# Mutating a nanobody against an archaeal GTP-binding protein

The target is a GTP-binding protein, or possibly one domain of it, from a Candidatus Lokiarchaeota archaeon. All structures and binding effects here are model predictions, not experimental findings.

Target sequence: MEVETAVKTKKVSFIGTSGVGKTTLIKMLTNNVIPTEHQPTIALDFQNINFKDLQISMWELGGQEQFQFMWDDFIKGSSLICVVSDSTEKNVLETKKIISKYNNKRNQMIAIANKQDNKNKTLSPKEIQKSLGIETIGMVAIEKSNRRILLNLLEEKMRSL

Starting nanobody: QVQLVESGGGLVQAGGTLKLSCAASGSISGIQRMAWYRQAPGKQRELVASIHSFGITNYADSVKGRFTISKDNAENTLYLRMNSLKPEDTAVYYCKAEEAIGDDFYEYWGQGTQVTVSS

Predicted complex (target, then binder):
């Protein structure tokens, strides 16, 4: 076993139902770094980035119901699980069910309240955090200013071990 | 730990076929995904194809329809069958495995096998 043949990487898994913006969020996170990999997928997508001294493998898990059976296996090894919501009341209720199923003491979990620019149809991040019971950060995935905020949060969570 | 050893590379004329193998050994029960990457001279390493533990495959657009990834679970060997090879496929091909062990995540790389496609 040579050091150059095995690399310990921090894994972040993004879960949530279809249409909440998981793919857009991950693309926002990678647009200022040279991607090491690009994978279009129906059920699963992967992106690797380097941020400061961290090597981060980001796993996007397909949100359609037919793919959710794989989530238990795919979240193994995650330093952080990001549950993404589109911030609508209906989706927040669906997201609460996801959290109750996948939140465990071994993995850190946060919620990302996406699409906060749609104020007519969305709950605030504070309202969502109260409903979900986990740390929640508001995002507009198409706005680049959110990239640094989210990267710094990911770094903080991955270093807390 | 996981060790990966690639084989099956070589020199082939355009339009030809090659089959790459990657033998995985060691503590392999936590492997979630295996993949083939390639790196041409002066270029960045790029994903060619991947296969997940549930059998779901993914391919780079440049190889769709020509390459097939598969895994023999009894032999713990990953394959890449490459048909209709083009000079643009010339590269070192690397095997990668991704494994979850407890709360940690590891990536393992093989040493690579050269594929050269002559026109």
């Amino acid at each position: 076993m040579e050091v150059e043949t095995a690399v310990k990487t921090k894994k972040v898994s993004f879960i949530g139902t279809s249409g909440v913006g998981k793919t857009t969020l991950i693309k926002m996170l990678t647009n200022n770094v040279i991607p090491t990999e690009h994978q279009p997928t129906i059920a699963l997508d992967f992106q690797n980035i380097n941020f400061k001294d961290l090597q981060i493998s980001m796993w996007e898990l397909g949100g359609q119901e037919q793919f959710q059976f794989m989530w238990d296996d795919f979240i193994k090894g995650s330093s952080l699980i990001c549950v993404v919501s589109d911030s609508t009341e209906k989706n927040v209720l669906e997201t609460k069910k996801i959290i109750s199923k996948y939140n465990n003491k071994r993995n850190q979990m946060i919620a990302i309240a996406n699409k906060q620019d749609n104020k007519n149809k969305t709950l605030s991040p504070k309202e969502i955090q109260k409903s979900l019971g986990i740390e929640t950060i508001g995002m507009v995935a198409i706005e680049k200013s959110n990239r640094r905020i989210l990267l710094n949060l990911l770094e903080e969570k991955m270093r807390s071990l | 730990q996981v060790q990966l050893v690639e084989s099956g590379g070589g020199l082939v004329q355009a339009g030809g076929t090659l089959k790459l193998s990657c033998a995985a050994s060691g503590s392999i029960s936590g492997i979630q995904r295996m993949a083939w990457y390639r790196q041409a001279p002066g270029k960045q390493r790029e994903l060619v194809a991947s296969i997940h533990s549930f059998g779901i495959t993914n391919y780079a657009d440049s190889v769709k329809g020509r390459f097939t990834i598969s895994k023999d679970n009894a032999e713990n060997t990953l394959y890449l069958r490459m048909n209709s090879l083009k000079p643009e496929d010339t590269a070192v091909y690397y095997c990668k495995a991704e494994e979850a062990i407890g709360d940690d995540f590891y990536e393992y790389w093989g040493q690579g096998t050269q594929v050269t496609v002559s026109s």

Numbering runs sequentially along each chain, without an antibody scheme.

In the starting design, CDR2 residues His52, Phe54 and Ile56 lie against a hydrophobic patch formed by target Leu44, Phe69, Met70 and Phe74. In CDR1, Gln32 hydrogen-bonds to target Lys11, while Arg33 reaches target Glu37, Gln39 and Phe46. CDR3 runs along the target's N-terminal segment, with Phe105 against target Thr9, Lys11 and Trp59. Each candidate is made from, and compared with, the parent sequence, meaning the best design so far.

## 1. p.Phe54His

With p.Phe54His, the binder is predicted to bind the target more tightly. Phe54 in CDR2 rests against the target's helical residues Phe69, Met70, Asp73 and Phe74. Histidine keeps the hydrophobic contacts and hydrogen-bonds to Asp73. A ring with polar nitrogens probably suits a greasy patch with an acidic edge. His54 enters the parent sequence.

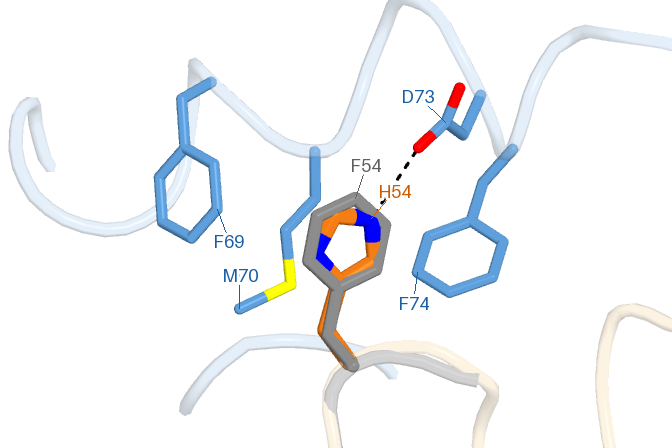
Close-up of p.Phe54His with target Phe69, Met70, Asp73 and Phe74, showing the old side chain in gray, the new one in orange and target residues in blue. Dashes in these pictures mark polar contacts in a single prediction; the text goes by what most predictions agree on, which may be fewer bonds.

## 2. p.Asp103Tyr + p.Glu107Val

The binder bearing these CDR3 mutations underperforms the parent sequence in the model. Asp103 has a salt bridge with target Lys105 and a hydrogen bond to target Gln108. Tyrosine trades these for contact with target Arg106, including a bond to its backbone. Val107 keeps the backbone bond to target Val7 and touches target Thr9, while binder Gln32 leaves target Phe74. The lost charge pair may matter, but neither mutation is isolated. Both are dropped.

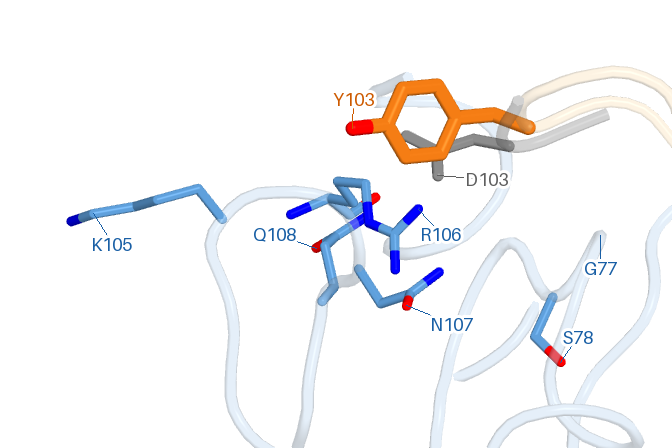
Close-up of p.Asp103Tyr with target Lys105, Arg106 and Gln108.

## 3. p.Ser53Lys + p.Gly102His + p.Asp104Ile

Carrying these mutations, the binder is expected to interact far more weakly than the parent sequence. Beforehand, Ser53 in CDR2 grazes target Phe74. In CDR3, Gly102 bonds backbone to backbone with target Gly77, and Asp104 forms a salt bridge with target Lys8. The candidate has no reliable modelled placement, so its contacts cannot identify the cause. It is discarded.

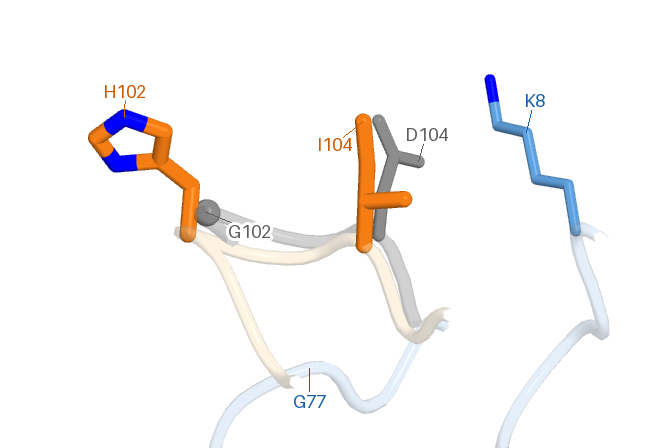
Close-up of p.Gly102His and p.Asp104Ile with target Lys8 and Gly77.

## 4. p.His54Ile + p.Asp104Gln + p.Tyr106Gly

Predicted binding, given these mutations, drops sharply. Isoleucine cannot supply the side-chain bond from His54 to target Asp73. Glutamine removes the charge paired with target Lys8, and glycine removes the ring lying against that lysine. Any of these could contribute, but the model finds no convincing complex. The parent sequence stands.

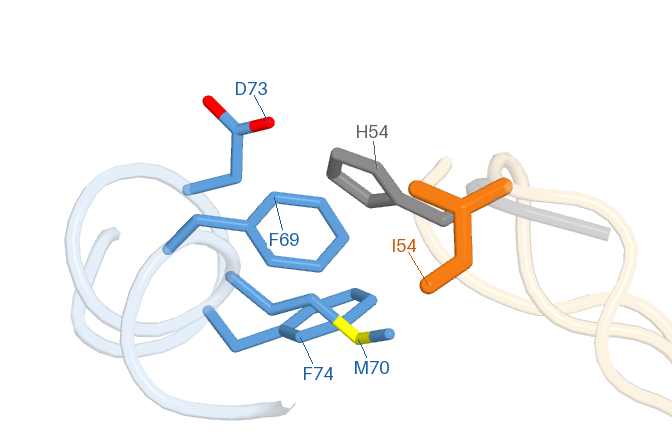
Close-up of p.His54Ile, laid onto the parent's pose, with target Phe69, Met70, Asp73 and Phe74.

## 5. p.Ser53Tyr + p.Asp103Tyr + p.Tyr106Ile

With these mutations, the binder is predicted to bind much less tightly. A bulky ring replaces the small Ser53 beside target Phe74. Position 103 again loses the charge that pairs with target Lys105, and position 106 loses its ring against target Lys8. Without a dependable pose, the effects cannot be separated. None is kept.

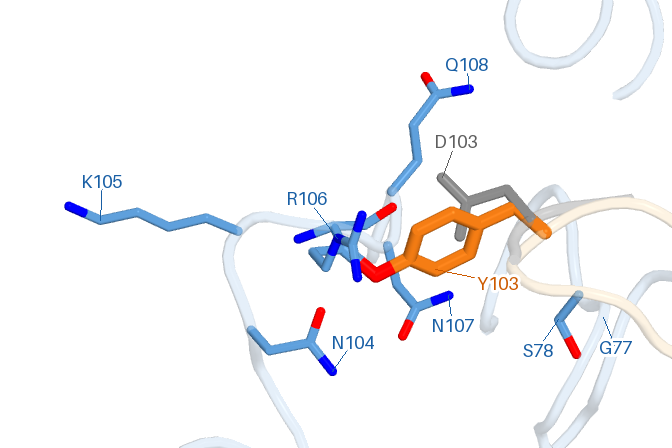
Close-up of p.Asp103Tyr with target Lys105, Arg106 and Gln108.

## 6. p.Ser53Arg + p.Ile56Val + p.Tyr106Trp

This binder is computed to underperform the parent sequence. Arg53 gains a salt bridge with target Asp73 but sits near the like charge of target Lys76. Shortening Ile56 to valine exchanges contact with target Met70 for Ala43, and Trp106 spreads across target Ala6, Val7 and Lys8. Binder Gln32 loses its hold on target Phe74 and its bond to the Lys76 backbone. Repulsion and lost packing may outweigh the gains. The candidate is set aside.

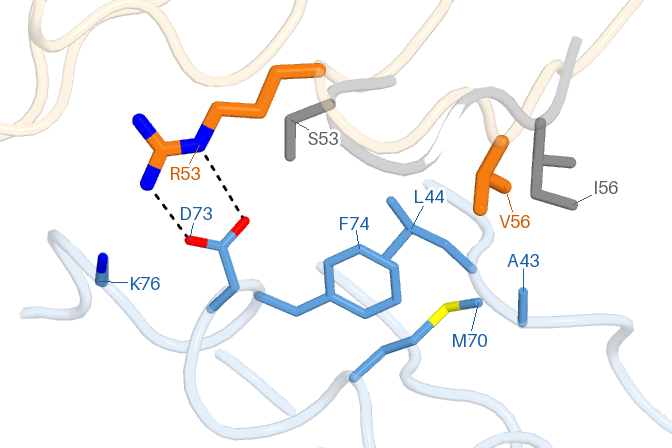
Close-up of p.Ile56Val and p.Ser53Arg with target Ala43, Met70, Asp73, Phe74 and Lys76.

## 7. p.Arg33Trp + p.Asp103Trp + p.Phe105Val

Carrying these mutations, the binder forms a far weaker predicted interaction. In the parent sequence, Arg33 leans on target Phe46, Asp103 pairs with target Lys105, and Phe105 covers target Thr9, Lys11, Ser57 and Trp59. Valine is probably too short to span that surface, though either tryptophan could also be disruptive. No trustworthy pose emerges, and nothing carries forward.

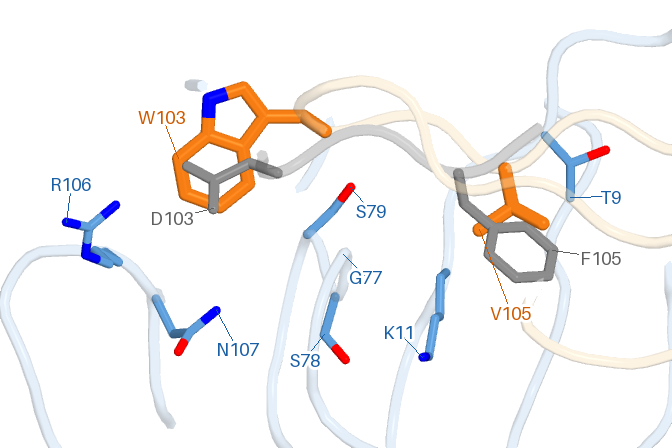
Close-up of p.Asp103Trp and p.Phe105Val with target Thr9, Lys11, Arg106 and Asn107.

## 8. p.His52Tyr + p.Gly102His + p.Asp104Ile

Given these mutations, predicted binding rises. Tyr52 keeps histidine's contacts with target Leu44 and Phe74 and swaps Met70 for Trp59, plausibly a good match for a larger aromatic ring. His102 retains the backbone bond to target Gly77, hydrogen-bonds to and rests against target Arg106, and bonds through its backbone to target Asn107. Ile104 gives up the salt bridge to target Lys8 and only brushes Gly77. Binder Glu107 gains a bond to target Thr9.

The credit cannot be divided, and all three mutations join the parent sequence. Candidate 3 shares both CDR3 changes, which casts suspicion on its Lys53, unless Tyr52 compensates for them here.

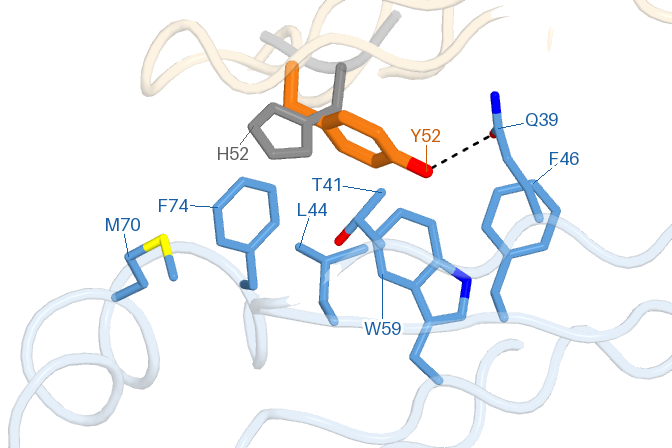
Close-up of p.His52Tyr with target Leu44, Trp59, Met70 and Phe74.

## 9. p.Asn58Lys + p.Ala100Gly

With this pair, the binder is expected to bind more tightly. Asn58 in CDR2 touches target Thr41, whereas the longer lysine lies along target Gln39 and hydrogen-bonds to the backbone of Pro40 and Leu44. Its amino group likely suits the carbonyl oxygens there. In CDR3, Gly100 loses alanine's packing against target Lys76. The new bonds are a plausible source of the gain, although the mutations are not tested separately. Both are retained.

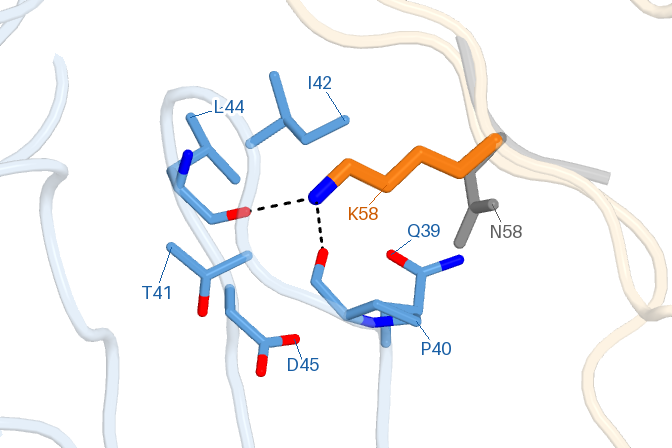
Close-up of p.Asn58Lys with target Gln39, Pro40, Thr41 and Leu44.

## 10. p.Asp103Leu

The binder bearing p.Asp103Leu falls short of the parent sequence in the prediction. Asp103 now only skims the target loops around Gly77 and Arg106, and leucine does much the same while also grazing target Leu161. Farther away, framework residues Tyr37 and Leu47 lose contact with target Glu37 and Gln39, respectively. The local contacts do not explain the decline, though a hydrophobic group may be poorly suited to these polar loops. Asp103 stays.

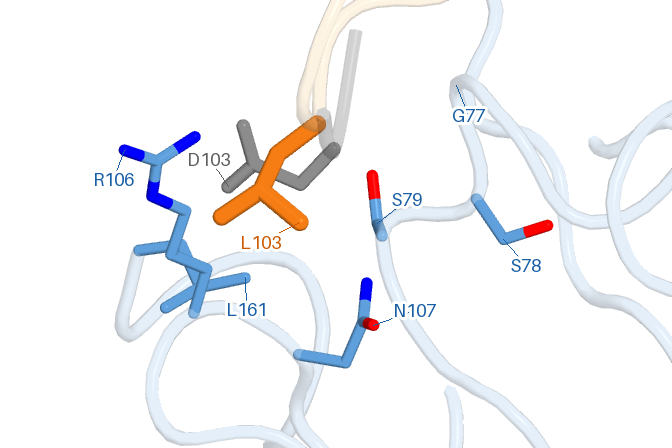
Close-up of p.Asp103Leu with target Gly77, Ser78, Ser79, Arg106, Asn107 and Leu161.

## 11. p.Phe105Pro

Carrying p.Phe105Pro, the binder has a much weaker computed interaction with the target and no credible pose. Proline removes the aromatic ring lying against target Thr9, Lys11 and Trp59 and constrains the CDR3 backbone. Either could be costly. Phe105 is kept.

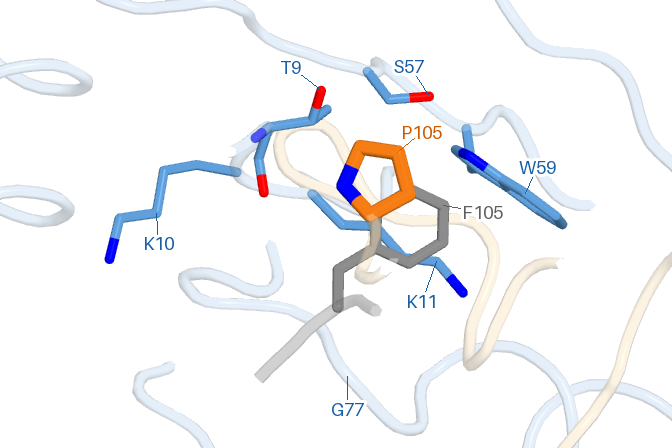
Close-up of p.Phe105Pro, laid onto the parent's pose, with target Thr9, Lys11 and Trp59.

## 12. p.Arg33Ile + p.Gly100Asp

Predicted binding falls steeply with this pair. Isoleucine lacks the reach of Arg33, which rests on target Phe46. Aspartate adds bulk and charge where Gly100 passes close to target Lys76 and Gly77. The model cannot place the binder with confidence, leaving the cause unresolved. Both mutations are rejected.

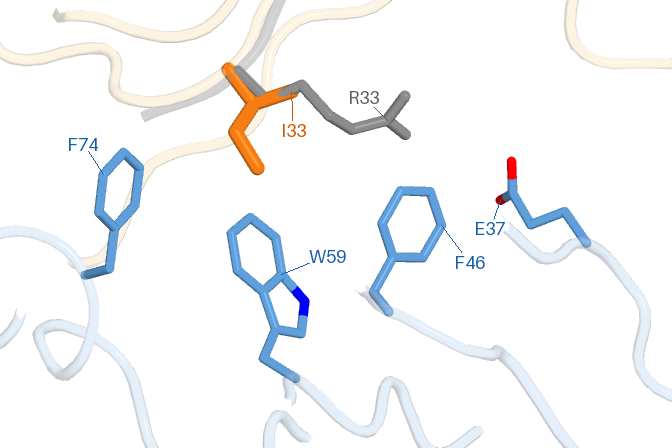
Close-up of p.Arg33Ile, laid onto the parent's pose, with target Glu37, Phe46, Trp59 and Phe74.

## 13. p.Lys58Tyr + p.Gly100Ala + p.His102Gly

With these mutations, the binder is predicted to bind far less tightly. Tyr58 lies against target Gln39, Pro40 and Thr41 but lacks lysine's bonds to the target backbone. Ala100 regains contact with target Lys76. Gly102 keeps its backbone bonds to target Gly77 and Asn107 but loses Arg106. Added packing apparently fails to replace the hydrogen bonds, though no single mutation can be blamed. The parent sequence is unchanged.

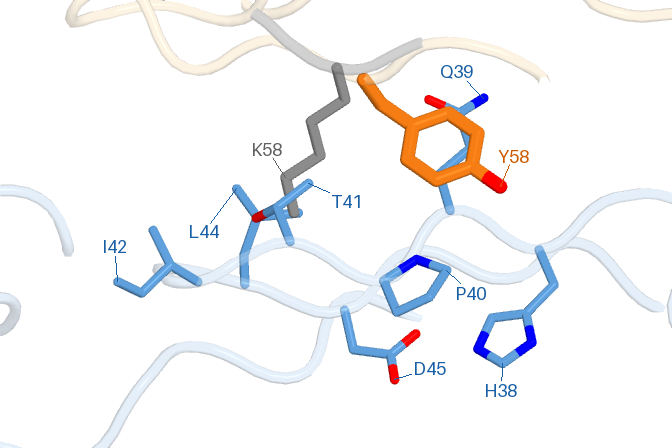
Close-up of p.Lys58Tyr with target Gln39, Pro40, Thr41 and Leu44.

## 14. p.Phe105Gly

The binder bearing p.Phe105Gly performs far below the parent sequence in the model, which finds no reliable complex. Glycine leaves no side chain to cover target Thr9, Lys11 and Trp59. Since flexible glycine and rigid proline both fare badly, the missing ring is the likely common cause. The mutation is dropped.

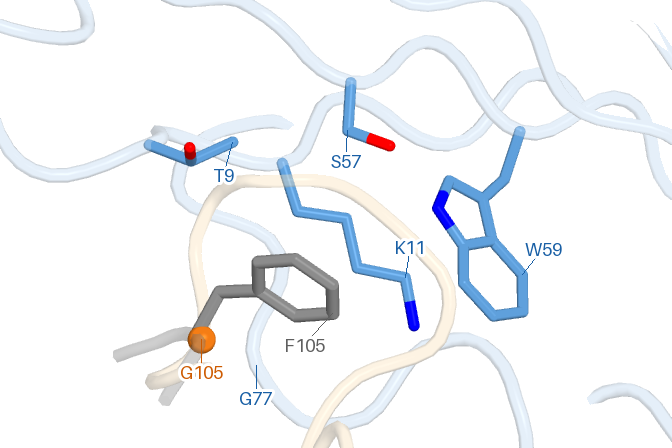
Close-up of p.Phe105Gly, laid onto the parent's pose, with target Thr9, Lys11 and Trp59.

## 15. p.Phe105Tyr

Carrying p.Phe105Tyr, the binder forms a weaker predicted interaction than the parent sequence. Tyrosine preserves the contacts with target Thr9, Lys11 and Trp59 and adds Ser57, so lost packing does not explain the result. Its hydroxyl gains no hydrogen bond and may be costly to bury. Phe105 remains.

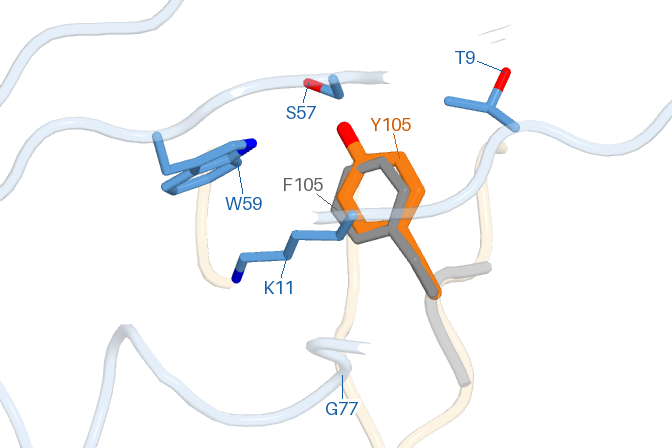
Close-up of p.Phe105Tyr with target Thr9, Lys11, Ser57 and Trp59.

## The resulting design

Candidate 9 is the best overall, with a confidently modelled interface and far better predicted binding than the start. It carries p.His52Tyr + p.Phe54His + p.Asn58Lys + p.Ala100Gly + p.Gly102His + p.Asp104Ile.

Final nanobody: QVQLVESGGGLVQAGGTLKLSCAASGSISGIQRMAWYRQAPGKQRELVASIYSHGITKYADSVKGRFTISKDNAENTLYLRMNSLKPEDTAVYYCKAEEGIHDIFYEYWGQGTQVTVSS

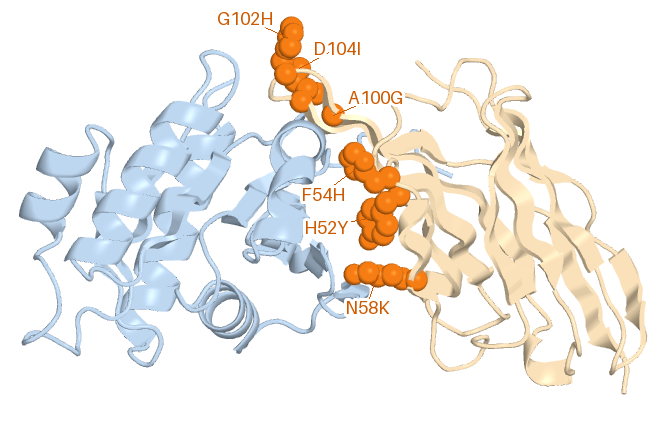
The whole final complex, with the target in pale blue, the binder in pale orange and side chains that differ from the start as orange spheres.

## What this target wants

The predictions favor rings on the target's hydrophobic surface, with polar groups where they find partners. The clearest evidence comes from single mutations: binder position 54 prefers histidine to phenylalanine beside target Asp73, and position 105 prefers phenylalanine against target Thr9, Lys11 and Trp59.

Combined mutations support Tyr52 against target Leu44, Trp59 and Phe74, Lys58 reaching the backbone of target Pro40 and Leu44, and His102 beside target Arg106. Binder Gln32, Arg33, Tyr37, Leu47, Ser50, Ile56 and Glu107 complete the modelled interface.

The predictions disfavor proline, glycine or tyrosine at binder position 105 and leucine at 103. They also argue against large residues at 53, aromatics at 103, and replacing Arg33 or Tyr106, although those changes appear only alongside others.